Biochemist: Which surface of the target does this nanobody cover?

Structural biologist: The target is an ASCH domain-containing protein from Bacillales. The nanobody lies across several strands and their neighbouring loops and reaches the flanking helices, a surface mixing nonpolar patches with basic side chains. Structures and outcomes here are all computed, with no affinity measured.

Biochemist: The target sequence is: MEHSMGLYEAPFNSMKARHKTVEVRLNDPKRRKIDIGDTIRFTKLPEDGETLTVEVTALRTYPTFKDMYRDIPAKDMDADNRTIEAMVESTYEIYTQQQEIEWGTLAIEIRLLK

The starting nanobody is: QVQLVESGGGLVQAGGSLRLSCAASGSIDSLLMMGWYRQAPGKERELVAAILLDLNRTYYADSVKGRFTISRDNAKNTVYLQMNSLKPEDTAVYYCAALHEPTNEYYWGQGTQVTVSS

In silico complex, binder last:
């Protein structure tokens, strides 16, 4: 099954360059439809509209982003030079702790197809 | 299909404020982005501000940062652009836009004229 998701310019370019191999999201209802072996078409935002397609190779859930960042190598998220605390702070600029509690978190391991 | 209806444009003196509204209807549960573009005579259409729905983030063009605020009322499926400290350079037709996730297609409103007098 193919899914469609947005991706901001910097992480999009990192994934295109094959540096970023793990995408991080809330485990909300839309993400819970993803299965291993599915494909995701990412659209580069806010402009451009360029797309790339990946295959989902693994799905890992965590109660919190902190738990995730303690388990998944920062290099796979193209964040090798950042502390876990800095990554968590940046994540809470995007997601609220209430959303984290409600849905939990999802790490999506991917392989670039085109 | 996504339908977008803008309102709130008009004539205002420099330094004034306007609030644009864009009501969305149709297949709106699957949008990647909603935002505002503008086009002045003889210029290309440019992205002014956007809510990146799937990414839970907002975007602002450098020319409007600190003056314009985009927001969304999820209950009414309406996006707003609060425009403060308006300048004559902000004079343009403002278009609401939505990027439909399944088709990767843009949908556009009819446009609303904003005129800022000096």
């Amino acid at each position: 099954m193919e899914h469609s998701m947005g991706l901001y310019e910097a992480p999009f370019n990192s994934m295109k360059a094959r540096h970023k191999t793990v995408e991080v999201r809330l485990n909300d209802p839309k993400r819970r439809k993803i299965d291993i072996g599915d494909t995701i078409r990412f659209t580069k935002l806010p402009e451009d509209g360029e797309t790339l397609t990946v295959e989902v190779t693994a799905l890992r859930t965590y109660p919190t982003f902190k738990d995730m960042y303690r388990d998944i190598p920062a290099k796979d998220m193209d964040a090798d030079n950042r502390t876990i605390e800095a990554m968590v702070e940046s994540t809470y600029e995007i997601y609220t702790q209430q959303q984290e509690i409600e849905w939990g978190t999802l790490a999506i391991e991917i392989r670039l197809l085109k | 299909q996504v339908q977008l209806v803008e309102s709130g444009g008009g004539l205002v003196q420099a330094g004034g404020s306007l609030r644009l509204s864009c009501a969305a209807s149709g297949s709106i549960d699957s949008l990647l982005m909603m935002g505002w573009y503008r086009q002045a005579p003889g210029k290309e259409r440019e992205l002014v501000a956007a809510i990146l729905l799937d990414l839970n983030r907002t975007y602002y063009a450098d020319s409007v940062k600190g003056r314009f605020t985009i927001s969304r009322d999820n209950a009414k499926n309406t996006v707003y652009l609060q425009m403060n400290s308006l300048k004559p350079e902000d004079t343009a037709v403002y278009y609401c836009a939505a990027l439909h996730e399944p088709t990767n297609e843009y949908y556009w409103g009819q446009g609303t004229q904003v005129t800022v007098s000096s």

Numbering runs sequentially along each chain, with no antibody scheme. Each candidate is compared with the baseline, the best design so far. What about L55Y? The nanobody's L55, in CDR2, rests against the target's G6, L7, Y8 and L45.

Structural biologist: The predicted effect is strongly negative. No reliable bound arrangement emerges, so new contacts can't be described. Tyrosine may be too bulky for the space leucine occupies.

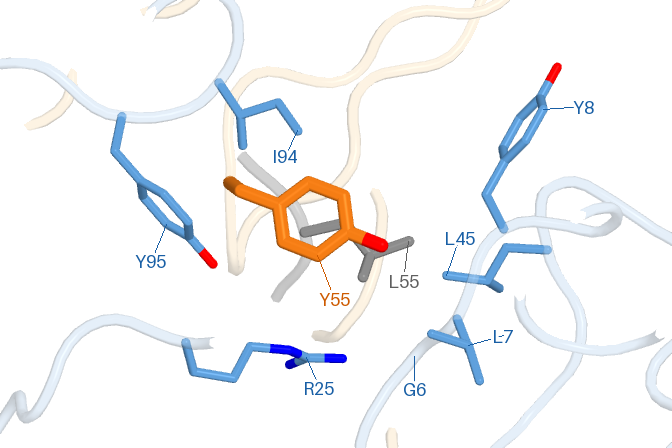
L55Y near target G6, L7, Y8 and L45, with the old side chain gray, the new one orange and target residues blue. The close-ups each come from a single predicted structure, whose polar contacts are dashed; the text follows the consensus of the predictions, so the two can differ.

Biochemist: Next come R57S and P102K. R57 in CDR2 lies against the target's I94, while P102 in CDR3 grazes its R41.

Structural biologist: This candidate is expected to be a stronger binder and becomes the baseline. S57 hydrogen-bonds to the target's Y8, and K102 still only grazes R41. The nanobody's D54 also gains contact with target M5 and a backbone hydrogen bond to R25. A small serine may let CDR2 settle closer, though either substitution could be responsible.

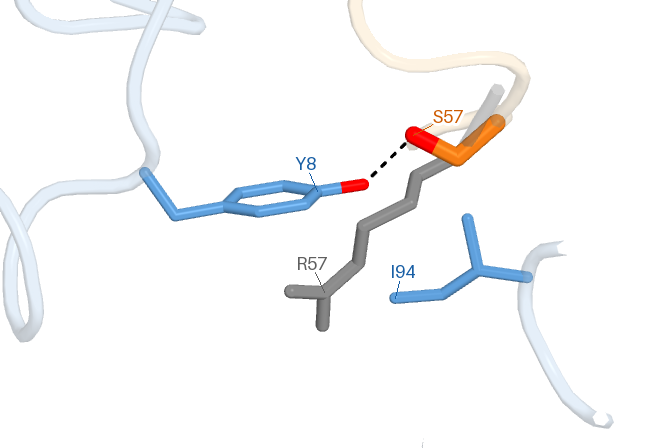
R57S with target Y8 and I94.

Biochemist: And L55V, at the leucine touching target G6, L7, Y8 and L45?

Structural biologist: It is expected to be a much weaker binder, with no dependable placement on the target. Valine is shorter and branches close to the backbone, so being hydrophobic is apparently not enough here.

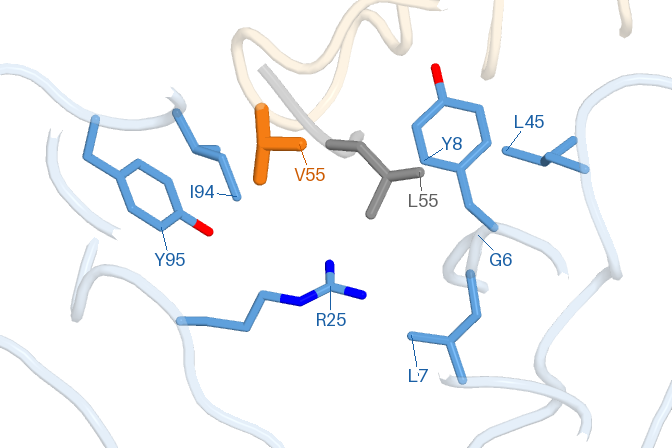
L55V beside target G6, L7, Y8 and L45.

Biochemist: What about L52P with D54G, both in CDR2? L52 contacts target Y8 and P46. D54 touches M5, hydrogen-bonds to the G6 backbone and forms salt bridges with R25, K30 and R31.

Structural biologist: The predicted effect is very negative, and the complex is too uncertain to read. Glycine removes the charge facing that basic cluster, while proline may distort the approach to the loop. Their contributions can't be separated.

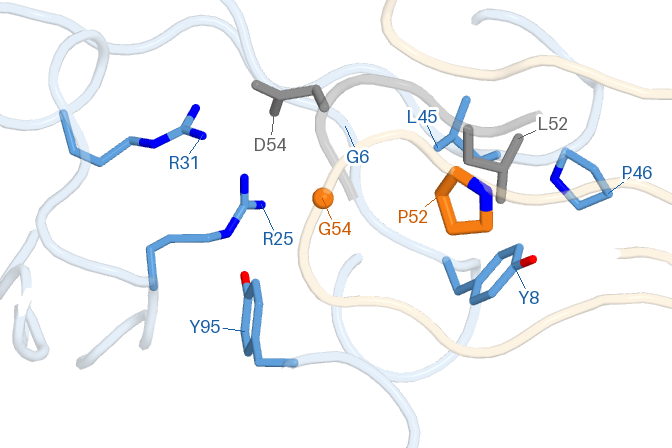
D54G and L52P with target G6, Y8, R25, R31 and P46.

Biochemist: Then D54Q with Y59T? D54 pairs with the target's basic cluster, and Y59 in CDR2 leans on its P46.

Structural biologist: A much weaker binder is expected, without a credible docking position. Glutamine can hydrogen-bond but cannot form salt bridges, and threonine offers less surface than an aromatic ring. Both could matter.

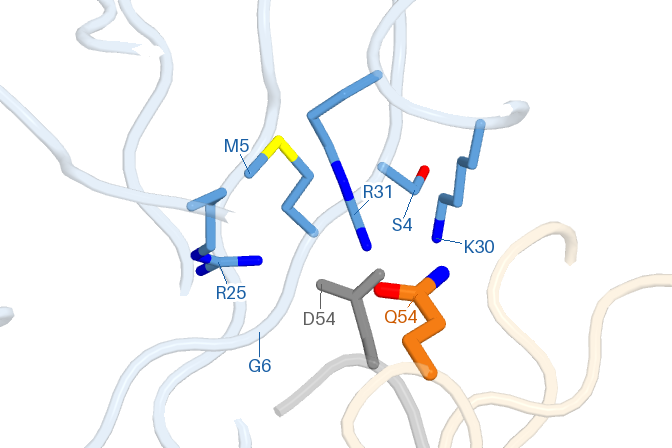
D54Q laid onto the earlier design's pose, near target R25, K30 and R31.

Biochemist: How do L55P and L99P fare? L55 sits against target G6 through Y8 and L45, while L99 in CDR3 brushes T43 and L45.

Structural biologist: Together they have a large negative predicted effect. P55 contacts target I94 and Y95 instead, and P99 just skims L45. The nanobody's L52 loses P46, and D54 loses M5 and its bond to G6. That suggests CDR2 slips out of place, though either proline could contribute.

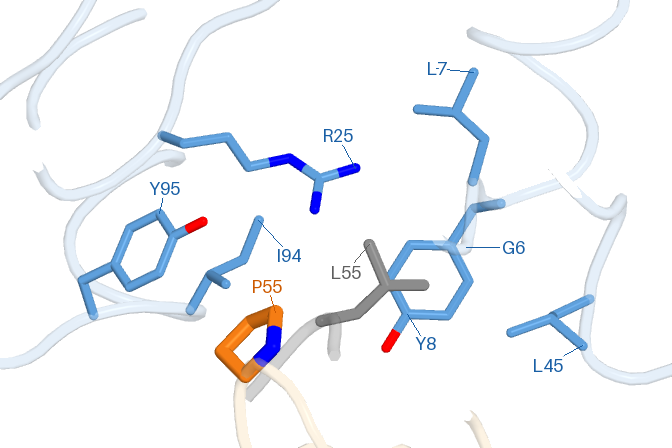
L55P with target G6, Y8, L45, I94 and Y95.

Biochemist: Consider D54L with Y106L. D54 makes the salt bridges to target R25, K30 and R31, and Y106 in CDR3 lightly touches P46 and E47.

Structural biologist: This one is expected to bind far more weakly, and its position is unresolved. Leucine puts a nonpolar group among positive charges. I suspect that more than the peripheral Y106L, but the pair doesn't isolate it.

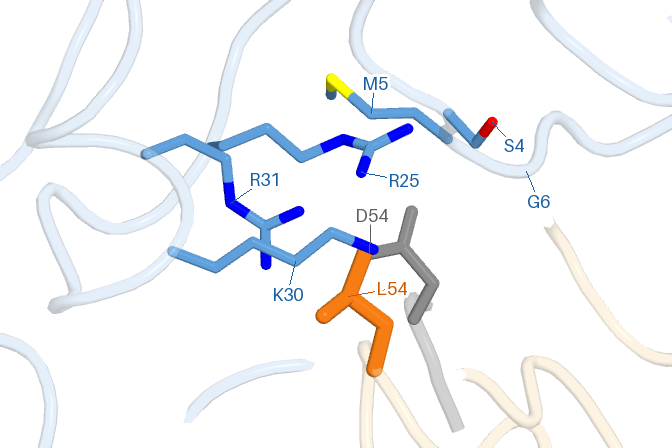
D54L laid onto the earlier design's pose, beside target G6, R25, K30 and R31.

Biochemist: What does Y59A do alone, where tyrosine meets the target's P46?

Structural biologist: Its predicted effect is negative. Alanine still touches P46, but a methyl group covers much less than a ring. Aromatic rings stack well against proline, which may be the advantage lost.

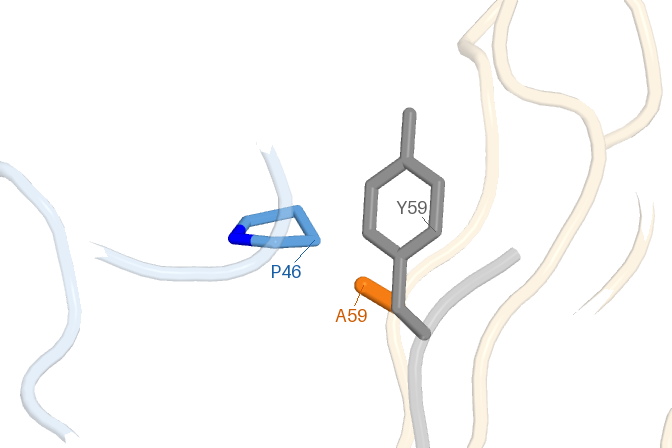
Y59A next to target P46.

Biochemist: Now D54E with L55D. The aspartate faces the target's basic cluster, and the leucine contacts G6, L7, Y8 and L45.

Structural biologist: The candidate is expected to be a far weaker binder, with no trustworthy complex. Glutamate keeps the charge but extends its reach, and D55 brings a carboxylate to a largely nonpolar spot. Extra negative charge apparently doesn't make up for altered fit.

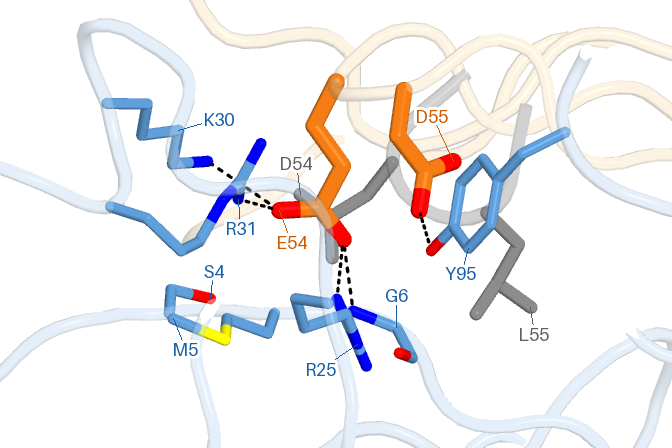
D54E and L55D with target G6, R25, K30 and R31.

Biochemist: And D54S with L55P, replacing the partner of target R25, K30 and R31 and the leucine beside Y8 and L45?

Structural biologist: The predicted effect is heavily negative, and no convincing binding mode appears. Serine lacks the charge, while proline constrains the backbone and lacks leucine's reach. Both neighbouring contact points are probably compromised.

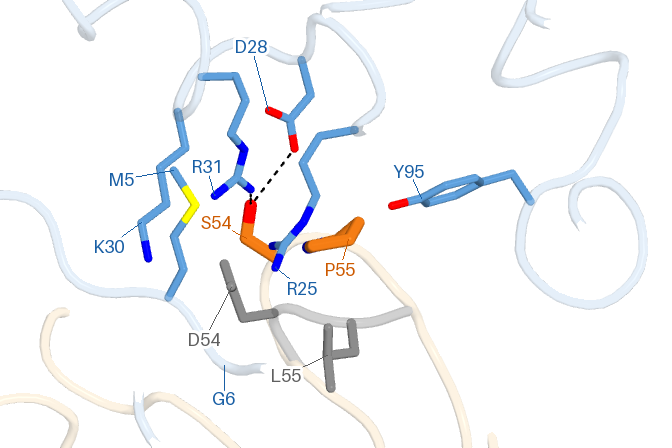
D54S and L55P near target G6, R25, K30 and R31.

Biochemist: What if D54E comes with L55Y? Again, D54 bonds to target G6 and the basic cluster, and L55 lies along G6 through Y8 and L45.

Structural biologist: A far weaker binder is expected. E54 keeps salt bridges to target K30 and R31, but not R25. Y55 moves over to L26, Y95 and Q99 and hydrogen-bonds to D28 and R31. The nanobody's L52 loses P46, and N56 loses its bond to I94. The larger residues seem to find new partners at the expense of the original fit.

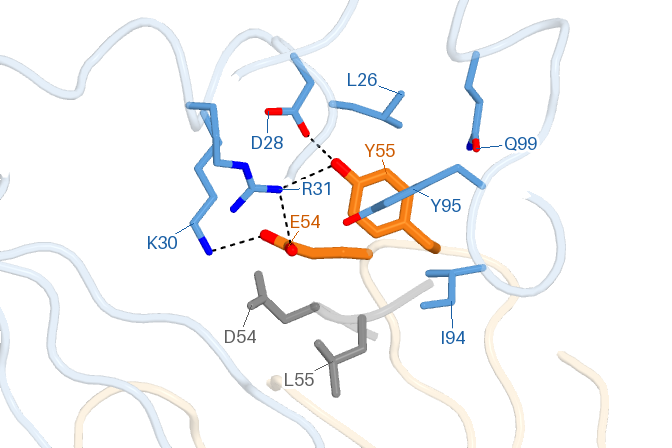
L55Y and D54E, with the old binder laid onto the new pose, near target L26, D28, K30, R31, Y95 and Q99.

Biochemist: Over in CDR3, what about N104F and Y106R? N104 hydrogen-bonds to target T43 and the G49 backbone, and Y106 skims P46 and E47.

Structural biologist: For this pair the predicted effect is negative. F104 lies against R41, giving up asparagine's hydrogen bonds, and R106 bonds to the P46 backbone. The ring may fit poorly or the arginine may be costly; the contacts don't settle which.

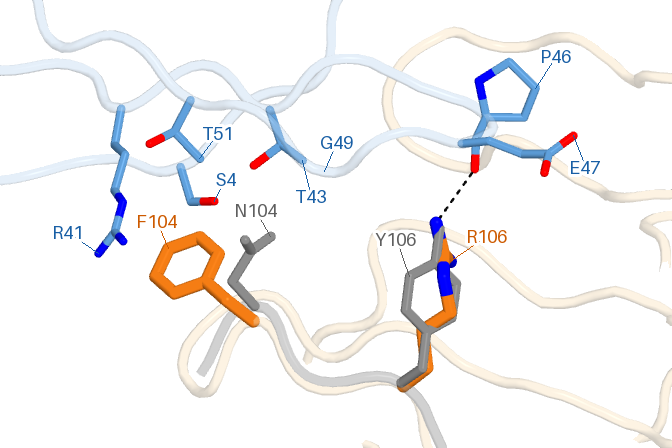
N104F and Y106R with target R41, T43, P46, E47 and G49.

Biochemist: And N104L alone, replacing the asparagine bonded to target T43 and G49?

Structural biologist: That is expected to be a stronger binder, and it is carried forward as the baseline. L104 nestles against both R41 and T43. Arginine's aliphatic stem and threonine's methyl group offer nonpolar surface, and covering it may be worth more than hydrogen bonds that water can also supply.

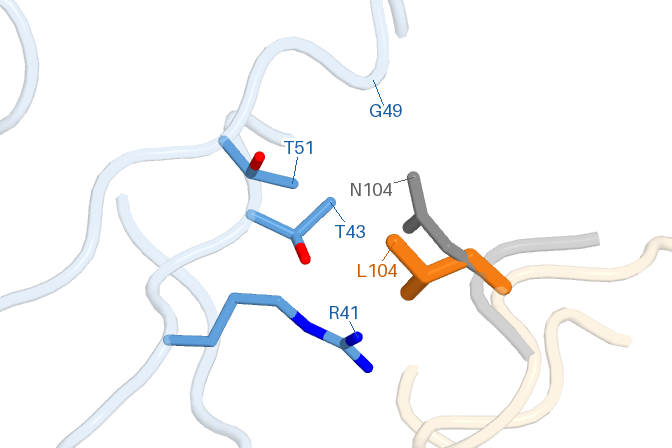
N104L beside target R41, T43 and G49.

Biochemist: Next is L55F with L104T. L55 touches target G6, L7, Y8 and L45, and L104 covers R41 and T43.

Structural biologist: The predicted effect is sharply negative. F55 keeps G6, L7 and Y8 but trades L45 for R25 and I94, and the nanobody's N56 loses its contacts with I94, Y95 and Q99. T104 makes no lasting contact. The ring may crowd CDR2 while threonine falls short of its patch.

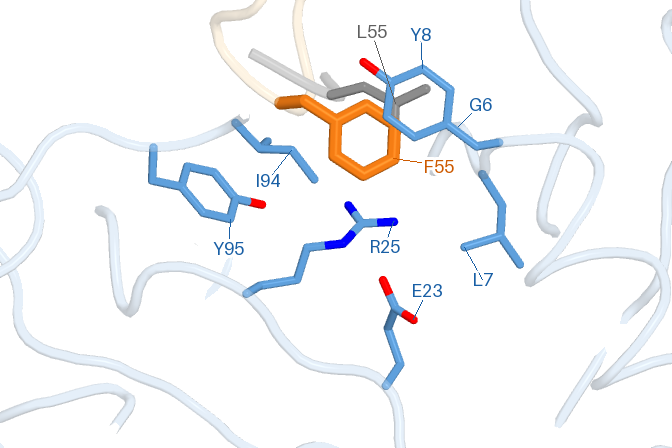
L55F with target G6, L7, Y8, R25 and I94.

Biochemist: How about L52F and L99F? L52 rests on target Y8 and P46, and L99 is only just within reach of L45.

Structural biologist: They are expected to give a much weaker binder, whose placement can't be trusted. There may be no room for added rings around the target's L45 and P46, though neither substitution is seen alone.

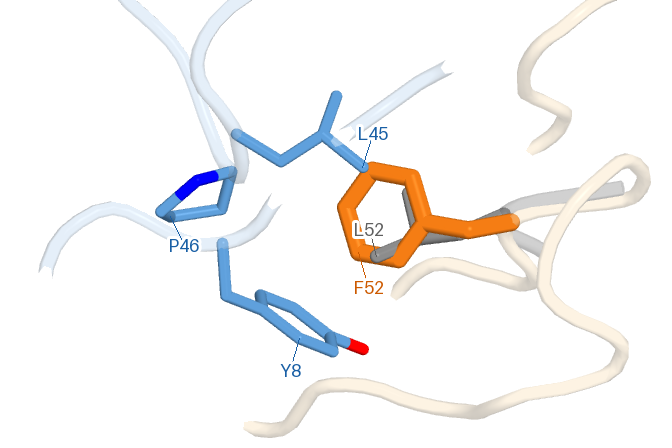
L52F near target Y8, L45 and P46.

Biochemist: In CDR1, what about M33Q and M34I? M33 contacts the target's P46, and M34 has no consistent contact.

Structural biologist: Here the predicted effect is positive, and both join the baseline. Q33 keeps the contact with P46 and adds a hydrogen bond to its backbone, while I34 stays off the target. Glutamine offers methionine-like reach with a polar tip, a plausible explanation, although I34 could help from within the nanobody.

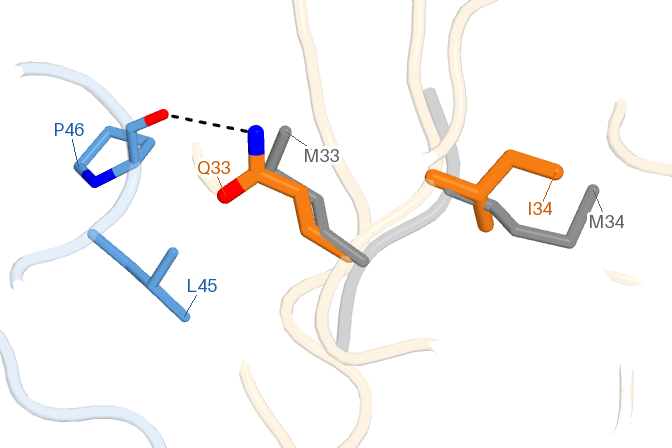
M33Q and M34I with target L45 and P46.

Biochemist: What does L55A do to the contact with target G6, L7, Y8 and L45?

Structural biologist: The candidate is expected to be a far weaker binder. The nanobody shifts, leaving A55 only brushing I94 and Y95. Its Q33 and L52 pick up target L45, but L52 loses P46, and D54 loses M5 and the G6 bond. With tyrosine and valine also unfavorable alone, leucine's particular shape seems to hold CDR2 in register.

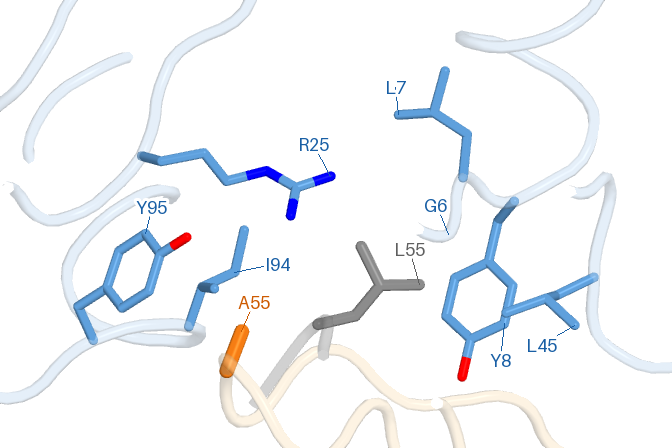
L55A with target G6, Y8, L45, I94 and Y95.

Biochemist: And L55F with K102S? L55 occupies that same patch, and K102 now hydrogen-bonds through its backbone to the target's R41.

Structural biologist: The predicted effect is negative and large. S102 keeps the backbone bond. F55 touches G6, Y8, R25 and I94 but not L7 or L45, while the nanobody's D54 loses M5 and its backbone bond to R25, and N56 loses its bond to I94. Both phenylalanine-55 candidates disturb CDR2, which points to the ring without proving it.

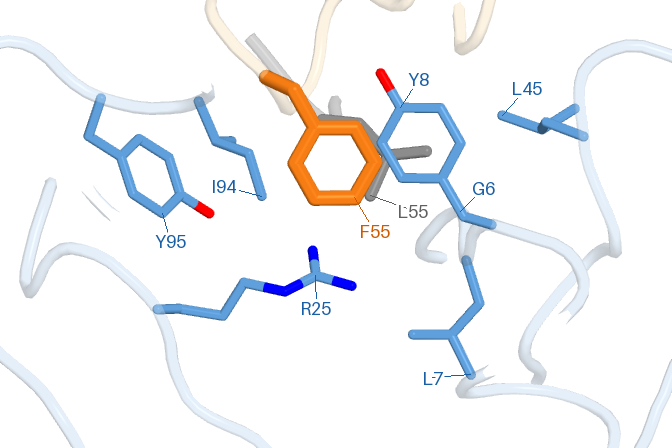
L55F beside target G6, L7, Y8, R25 and I94.

Biochemist: What about D54S with Y106F? D54 engages target M5, G6, R25, K30 and R31, and Y106 grazes P46.

Structural biologist: A much weaker binder is expected, with no reliable bound position. Y106F merely removes a hydroxyl at the edge of the interface, so losing the aspartate is the likelier cause.

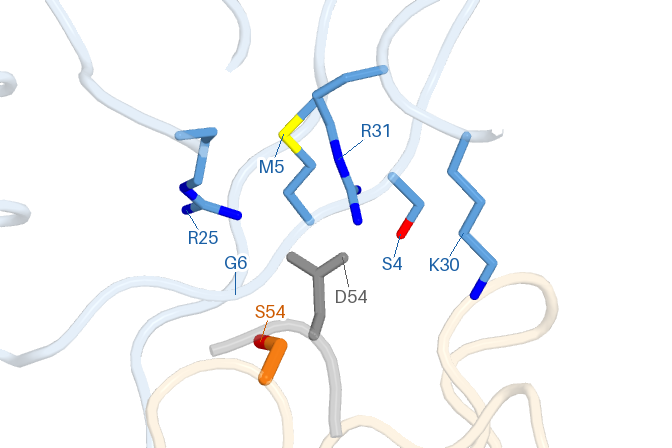
D54S with target G6, R25, K30 and R31.

Biochemist: Which design comes out best overall?

Structural biologist: The one carrying M33Q, M34I, R57S, P102K and N104L. It is expected to be a much stronger binder than the start, with a confidently modelled interface.

Its sequence is: QVQLVESGGGLVQAGGSLRLSCAASGSIDSLLQIGWYRQAPGKERELVAAILLDLNSTYYADSVKGRFTISRDNAKNTVYLQMNSLKPEDTAVYYCAALHEKTLEYYWGQGTQVTVSS

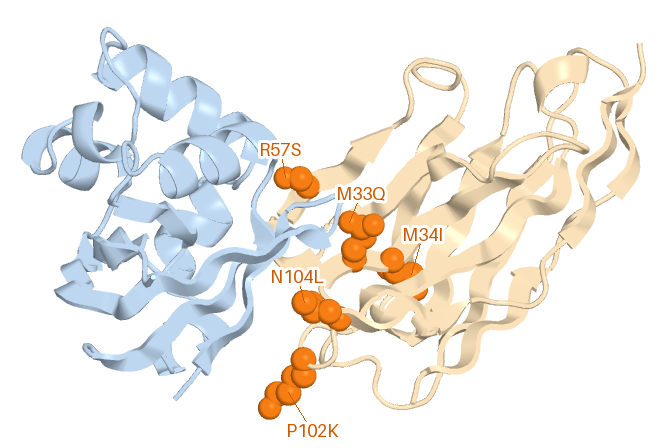
The whole final complex, with the target pale blue, the binder pale orange and side chains that differ from the start as orange spheres.

Biochemist: So what does this target want from a binder?

Structural biologist: The predictions favor an interface centred on CDR2: aspartate at 54, facing the target's R25, K30 and R31, and leucine at 55, against G6, L7, Y8 and L45. Every candidate altering either has a strongly negative predicted effect, although D54 is never changed alone.

Around the target's P46, they favor leucine at 52, tyrosine at 59 and glutamine at 33, with a small polar serine at 57 beside Y8. Of these, only position 59 is varied by itself. In CDR3, leucine at 104 suits R41 and T43, while E101, never varied, pairs with K30.

They argue against removing or lengthening the acid at 54, making residue 55 larger, smaller or charged, trimming 59 to alanine, and putting prolines or bulky rings at 52 and 99.